# Swapping side chains on a minibinder against an LprI-domain protein

How does a small protein grip a helical surface where acids and bases sit side by side? A charge that complements one residue may repel its neighbor, and a greasy side chain may cut a polar group off from water without offering it a new partner. That is the problem posed by our target, a lysozyme inhibitor LprI N-terminal domain-containing protein from Alphaproteobacteria.

Target sequence: MALAQPQQVLRDGGESAAMHNAAYDRGLAESYTSPETIGEMLQCSALWQRWSDILGSSQDSAFVANLREELSAARAGIRHRYWQRQARRDMLEDSDLSYFDKMHARAESWADSQAAGYATGADSKN

Starting minibinder, 88 residues: MEETFEVEVDGRKVTVVLVGKETPDPEDPNANILTVTITLTYGDKTYTAKMHRMIFKPRNEEFIKQIFKSAKLFAKLLAKAFLKSLDN

All structures and binding outcomes here are model predictions, so experiments might tell a different story.

The binder meets the target mainly through strand 4 and helix 1, helped by nearby loops. Each round makes one or more swaps in the template, meaning the best design so far. Swaps always name binder residues.

## Round 1: R53K

Q: Is R53K a gain or a loss for binding?

A: Seemingly a wash, by the prediction. On strand 4, the binder's R53 forms salt bridges with target D53, E108 and D112, while sitting near the like charge of target R50. The shorter lysine keeps only the E108 bridge and rests against target H80. New backbone hydrogen bonds from binder M54 to target H80 and Q84 may compensate. The starting design remains the template.

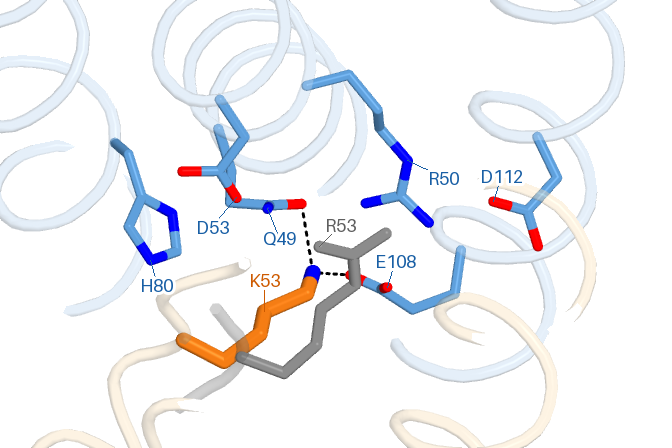
R53K, with the old side chain in gray, the new one in orange, and target Q49, R50, D53, H80, E108 and D112 in blue. These views use one predicted model apiece and draw its polar contacts as dashes; some don't hold up in repeat predictions, and the text doesn't count them.

## Round 2: E27L + M54I

Q: Should we expect E27L + M54I to leave binding intact, or change it?

A: Expect it to stay intact. Leucine at loop position 27 still touches target R81 but gives up glutamate's salt bridges to target R81 and R85. On strand 4, isoleucine keeps methionine's contact with target Q84 and also reaches R81. Added packing may offset the lost charge pairs. Neither swap is kept.

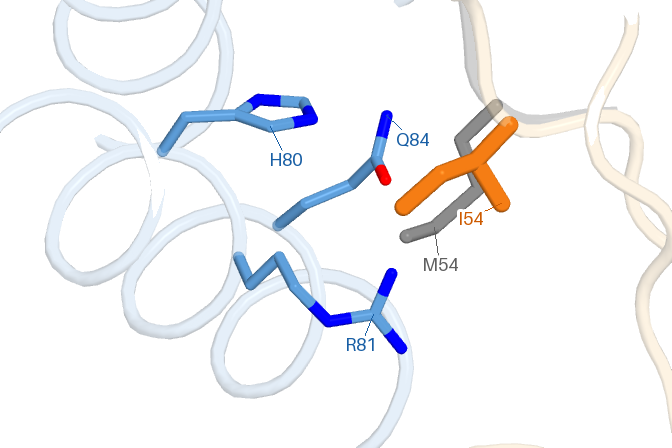
M54I beside target H80, R81 and Q84.

## Round 3: H52K

Q: What does H52K do to target engagement?

A: It probably weakens it, the model says. Binder H52 hydrogen bonds through its backbone to target Q49 and D53, and through its side chain to that same aspartate. Lysine looks like a natural partner for an acid, but the variant cannot be placed reliably on the target, so its contacts offer no explanation. The template stands.

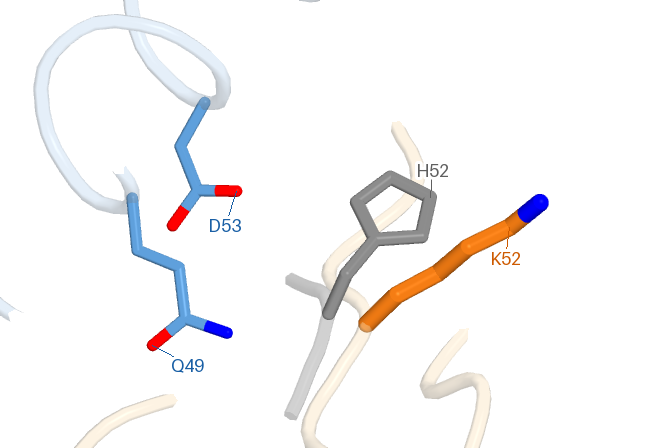
H52K with target Q49 and D53.

## Round 4: R53N + F56W

Q: Would the binder bind better or worse after R53N + F56W?

A: Far worse, according to the prediction. In the template, R53 reaches the target's acids and F56 nestles among target Q84, R88, F100 and H104. The variant has no dependable bound structure. Asparagine may be too short or tryptophan too bulky, but the blame cannot be divided. Both are dropped.

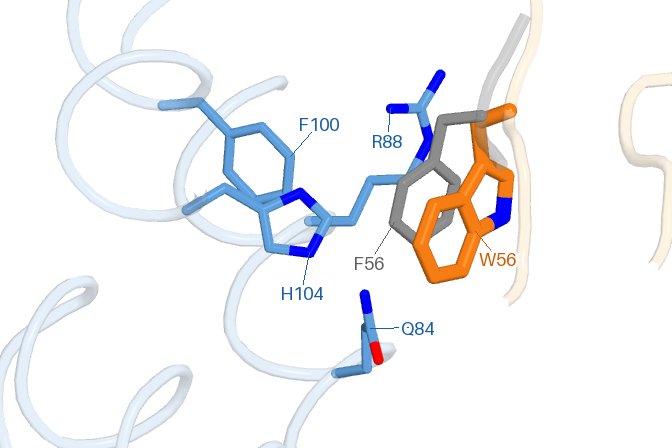
F56W laid onto the earlier design's pose, among target Q84, R88, F100 and H104.

## Round 5: M54D + S85K

Q: Does M54D + S85K count as a gain or a loss?

A: A large predicted gain. Where methionine only leans on target Q84, aspartate also hydrogen bonds to target H80 and Q84 and forms a salt bridge with R81, a sensible match for this polar, basic patch. On helix 1, S85 has no lasting partner, whereas lysine lies against target Q59 and hydrogen bonds to its backbone. Either swap could be responsible, and both enter the template.

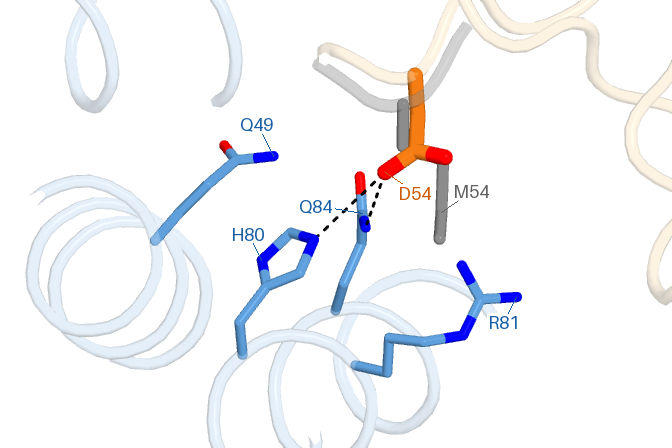
M54D with target Q49, H80, R81 and Q84.

## Round 6: E27Q + Y47I

Q: Will E27Q + Y47I preserve binding or alter it?

A: Predicted binding is preserved. Glutamine trades salt bridges with target R81 and R85 for a hydrogen bond and packing with R81. On strand 4, isoleucine loses tyrosine's hydrogen bond to the backbone of target S57 and only grazes Q59. Binder D25 and D28 now pair with target R85, perhaps cushioning the losses. The template is unchanged.

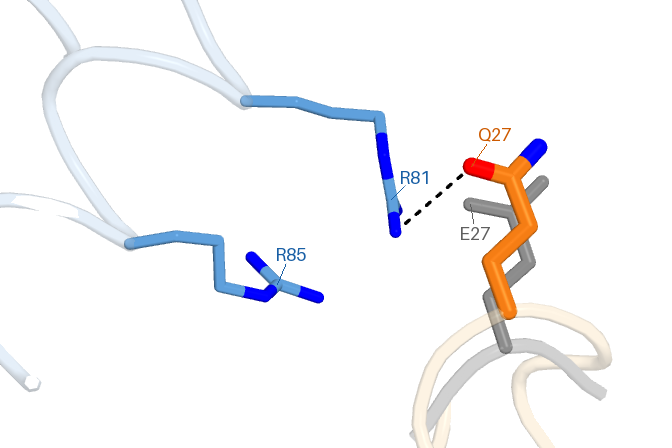
E27Q next to target R81 and R85.

## Round 7: D54I

Q: What consequence should we predict for engagement after D54I?

A: Probably weaker engagement. Isoleucine sits against target H80, R81 and Q84, but aspartate's hydrogen bonds and salt bridge are gone. In this template, the branched side chain's packing apparently fails to repay that loss. The binder keeps D54.

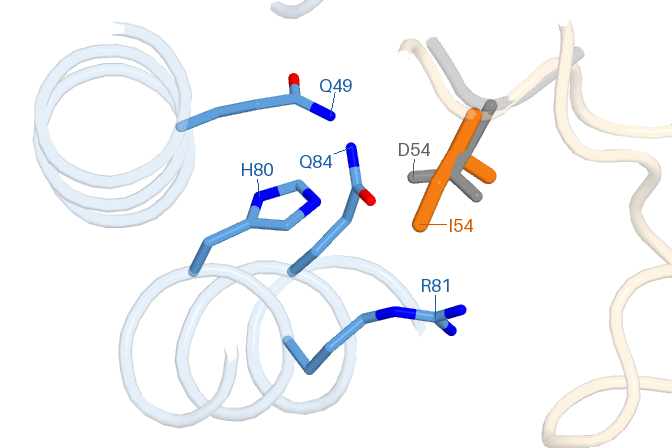
D54I among target Q49, H80, R81 and Q84.

## Round 8: N60K

Q: Is binding better or worse with N60K?

A: Worse, as modelled. The binder's loop residue N60 only brushes target D101, and lysine finds no steady partner. The binder shifts, gaining a salt bridge to target R88 while losing those from its D25 to target R81 and its R53 to target E108. The cost seems indirect, and the swap is discarded.

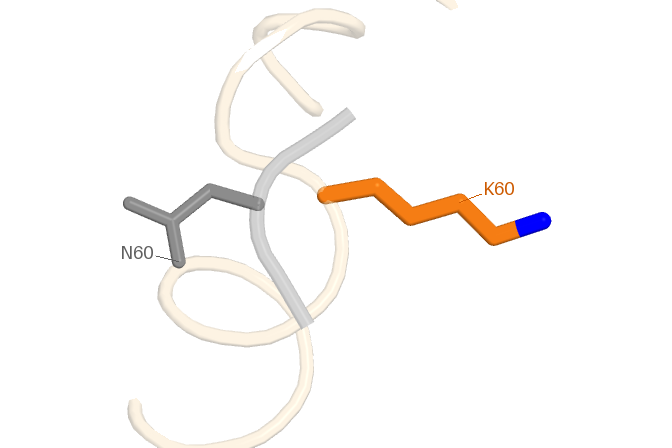
N60K, with the old binder laid onto the new pose and no target residue near enough to draw.

## Round 9: H52M

Q: Would you call H52M a gain or a loss?

A: Seemingly neither, in the model. Methionine retains histidine's backbone hydrogen bond to target Q49, although some polar contacts elsewhere drop away. A backbone bond needs no histidine ring, but the H52K result suggests that the side chain still matters. H52 stays.

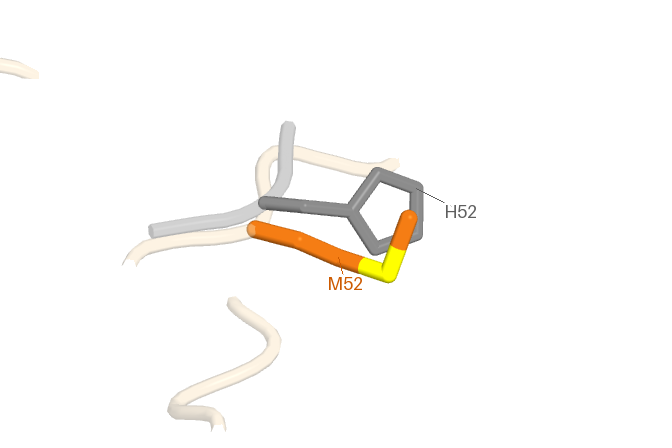
H52M, with no target residue close enough to be drawn.

## Round 10: D54A + N60R

Q: Should D54A + N60R leave binding intact, or change it?

A: It is predicted to leave it intact. Alanine loses the salt bridge to target R81, but its backbone takes over hydrogen bonding to target H80 and Q84. Arginine at 60 makes no stable contact, though neighboring binder R59 pairs with target D101. Gains and losses may cancel, and neither swap carries forward.

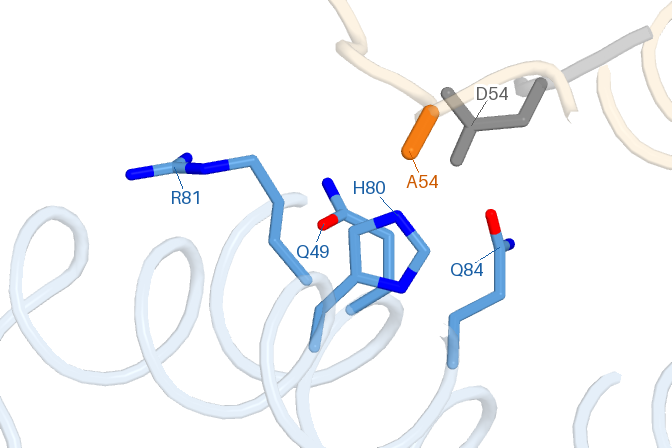
D54A with target Q49, H80, R81 and Q84.

## Round 11: R53H

Q: How does engagement respond to R53H?

A: The computed engagement weakens. In this template, arginine bridges to target D53 and E108 and lies against Q49. Histidine, shorter and mostly neutral, offers just a hydrogen bond to E108. The binder also shifts, parting its Q66 from target A105 and its F74 from target D53, so the cost may extend beyond the swapped position. R53 is retained.

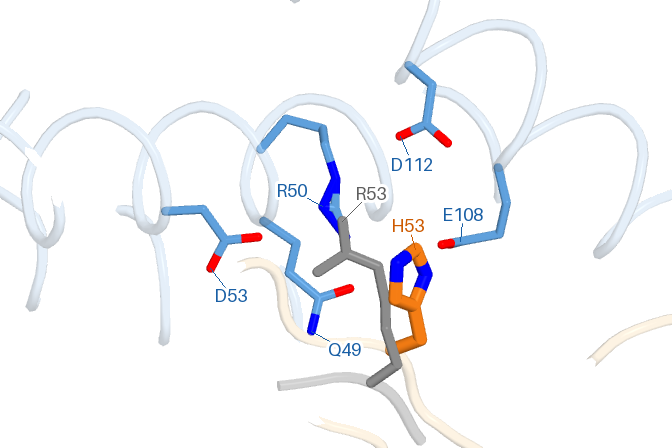
R53H near target Q49, R50, D53, E108 and D112.

## Round 12: A49Y

Q: Would the binder hold on better or worse after A49Y?

A: Better, the prediction says. Alanine on strand 4 touches only target S57, while tyrosine spreads across target D53, I54 and S57. The pose adjusts, adding hydrogen bonds from the backbone of binder K50 to target S57 and from binder H52 to target D53. The ring plausibly fills unused space and helps seat the strand. Y49 joins the template.

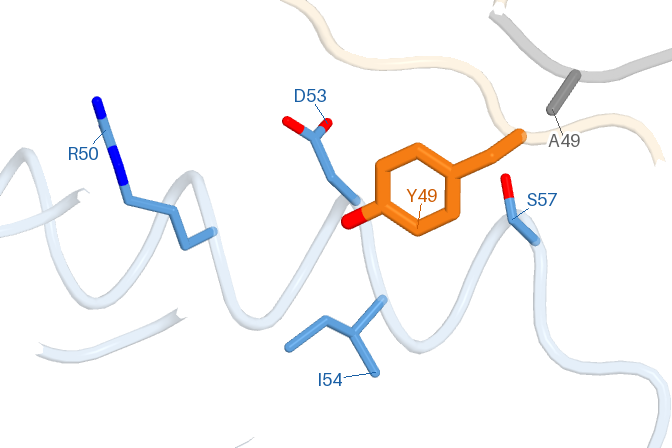
A49Y beside target R50, D53, I54 and S57.

## Round 13: M51H + F74Y

Q: Is M51H + F74Y a gain or a loss for binding?

A: A predicted loss. Binder position 51 hardly meets target D53 with either side chain. On helix 1, F74 skims target A115 and A119, whereas tyrosine hydrogen bonds to target S57 and the backbone of D53. The pose moves, separating binder Y49 from target I54 and binder K50 from target S57. The new bonds may come at the expense of the strand's fit. Both swaps are set aside.

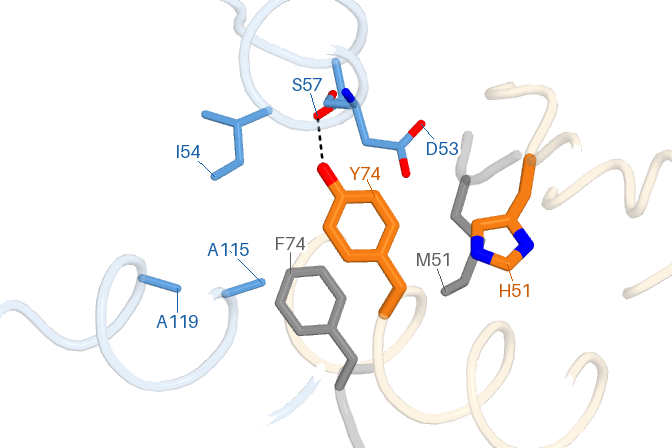
F74Y and M51H with target D53, I54, S57, A115 and A119.

## Round 14: R53M + Q66M

Q: Does R53M + Q66M leave binding as it is, or change it?

A: It changes predicted binding, much for the worse. Methionine side chains can reproduce neither R53's salt bridges to the target's acids nor the hydrogen bond from Q66, on helix 1, to the backbone of target A105. Removing both polar groups may be too costly, but no trustworthy pose emerges to show why. The template holds.

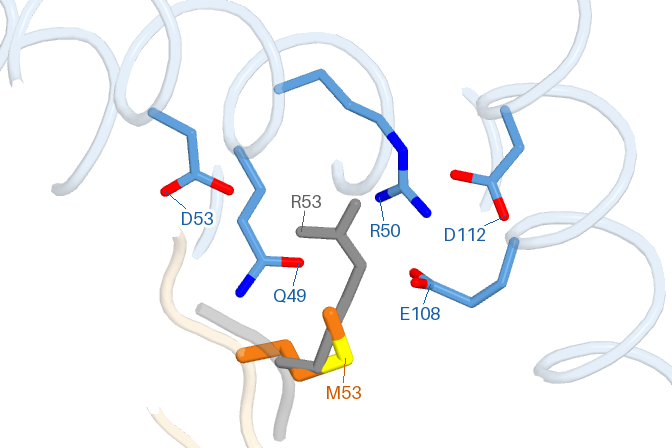
R53M laid onto the earlier design's pose, with target Q49, R50, D53, E108 and D112.

## Round 15: Y49H + R53K

Q: What is the forecast for engagement with Y49H + R53K?

A: Weaker engagement is expected. Histidine keeps contact with target S57 but loses tyrosine's reach to target D53 and I54. Lysine bridges to target E108 and D112 but misses D53. Since R53K alone is tolerated in round 1, suspicion falls on the smaller ring, although that round uses a different template. Neither swap is adopted.

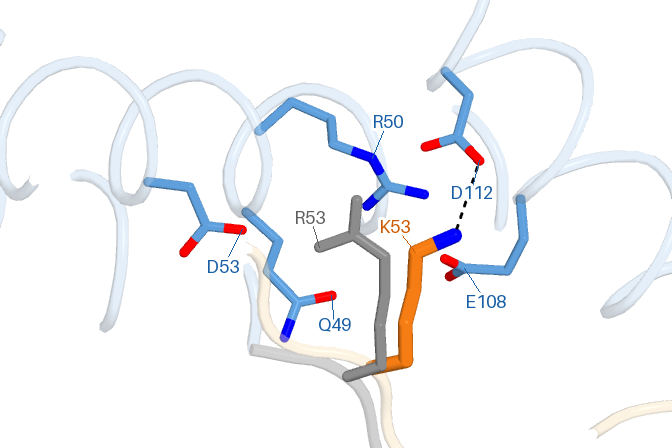
R53K among target Q49, R50, D53, E108 and D112.

## Round 16: D54M

Q: Would the binder grip more tightly or more loosely after D54M?

A: Neither, as binding is predicted to be similar. Methionine replaces aspartate's hydrogen bonds to target H80 and Q84 with packing on both, and binder E27 gains a salt bridge to target R85. Restoring the original residue so cheaply cautions against crediting round 5 to aspartate alone. The template keeps D54.

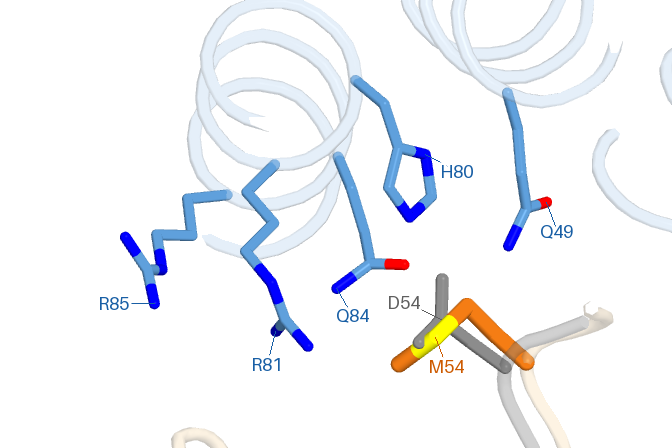
D54M with target Q49, H80, R81, Q84 and R85.

## Round 17: R53T

Q: Is R53T a gain or a loss, in the model's view?

A: Seemingly a wash. Threonine gives up all of arginine's salt bridges, but it hydrogen bonds to target R50 and E108 and rests against the latter as the binder shifts. Turning a repulsion from R50 into a hydrogen bond may balance the loss. R53 remains.

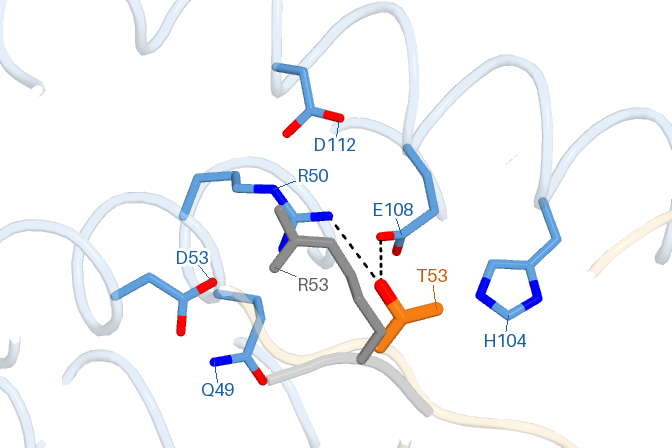
R53T beside target Q49, R50, D53, H104, E108 and D112.

## Round 18: D54Y

Q: Should we expect D54Y to change binding, or leave it intact?

A: Expect it to leave binding intact. Tyrosine lies against target H80 and Q84, where aspartate makes hydrogen bonds, and forms its own hydrogen bond to target R81. This patch appears to accept quite different chemistries. The swap is not carried forward.

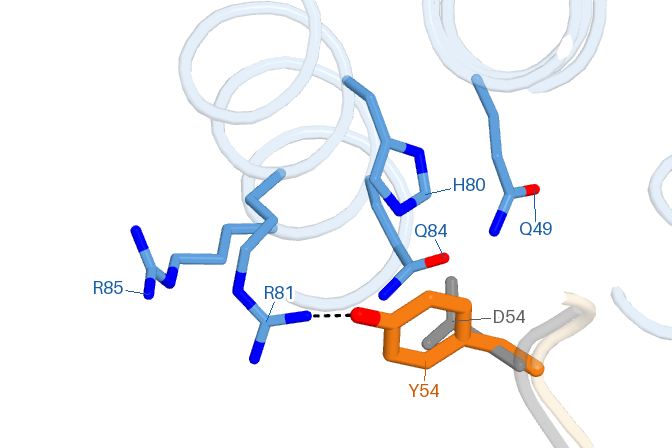
D54Y with target Q49, H80, R81, Q84 and R85.

## The resulting design

The best design is the template from round 12, carrying A49Y + M54D + S85K. It is predicted to bind far better than the start, and its interface is modelled with confidence.

Final sequence: MEETFEVEVDGRKVTVVLVGKETPDPEDPNANILTVTITLTYGDKTYTYKMHRDIFKPRNEEFIKQIFKSAKLFAKLLAKAFLKKLDN

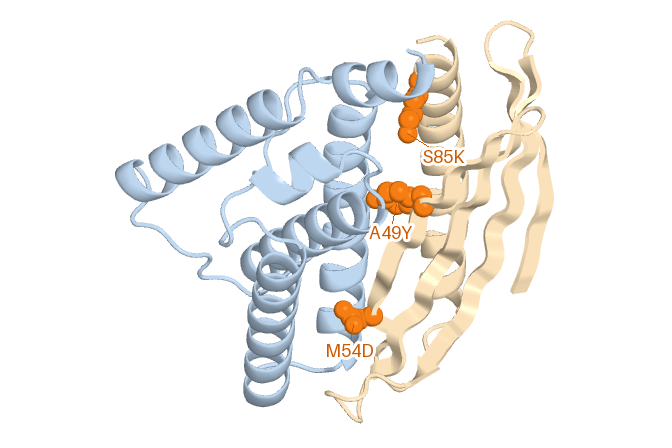
The whole final complex, with the target in pale blue, the binder in pale orange and the side chains that differ from the start as orange spheres.

## What this target wants from a binder

The predictions favor a well-seated strand 4. The clearest single lesson is tyrosine at binder position 49, covering target D53, I54 and S57, accompanied by backbone hydrogen bonds from binder positions 50 and 52. Histidine or methionine serves at 52, while lysine is disfavored.

At binder position 53, the predictions accept arginine, lysine or threonine facing target E108. Positive charge is therefore optional, yet polarity alone is not enough, since histidine does worse. Position 54 is more permissive: methionine and tyrosine match aspartate, as does alanine alongside N60R, though isoleucine falls short. D54 and K85 are worth keeping together, because their large predicted gain is never traced to either one.

Around these positions, binder F56 and F63 supply aromatic packing near target H104, and binder L77 covers target A116, A119 and T120. The binder's Q66 and S70 add hydrogen bonds, and its acidic loop faces target R81. These roles rest on modelled contacts rather than isolated swaps.

The predictions argue against N60K and M51H + F74Y, and most strongly against R53N + F56W and R53M + Q66M. They favor judging each swap by the whole interface, because a new hydrogen bond or salt bridge often arrives with losses elsewhere.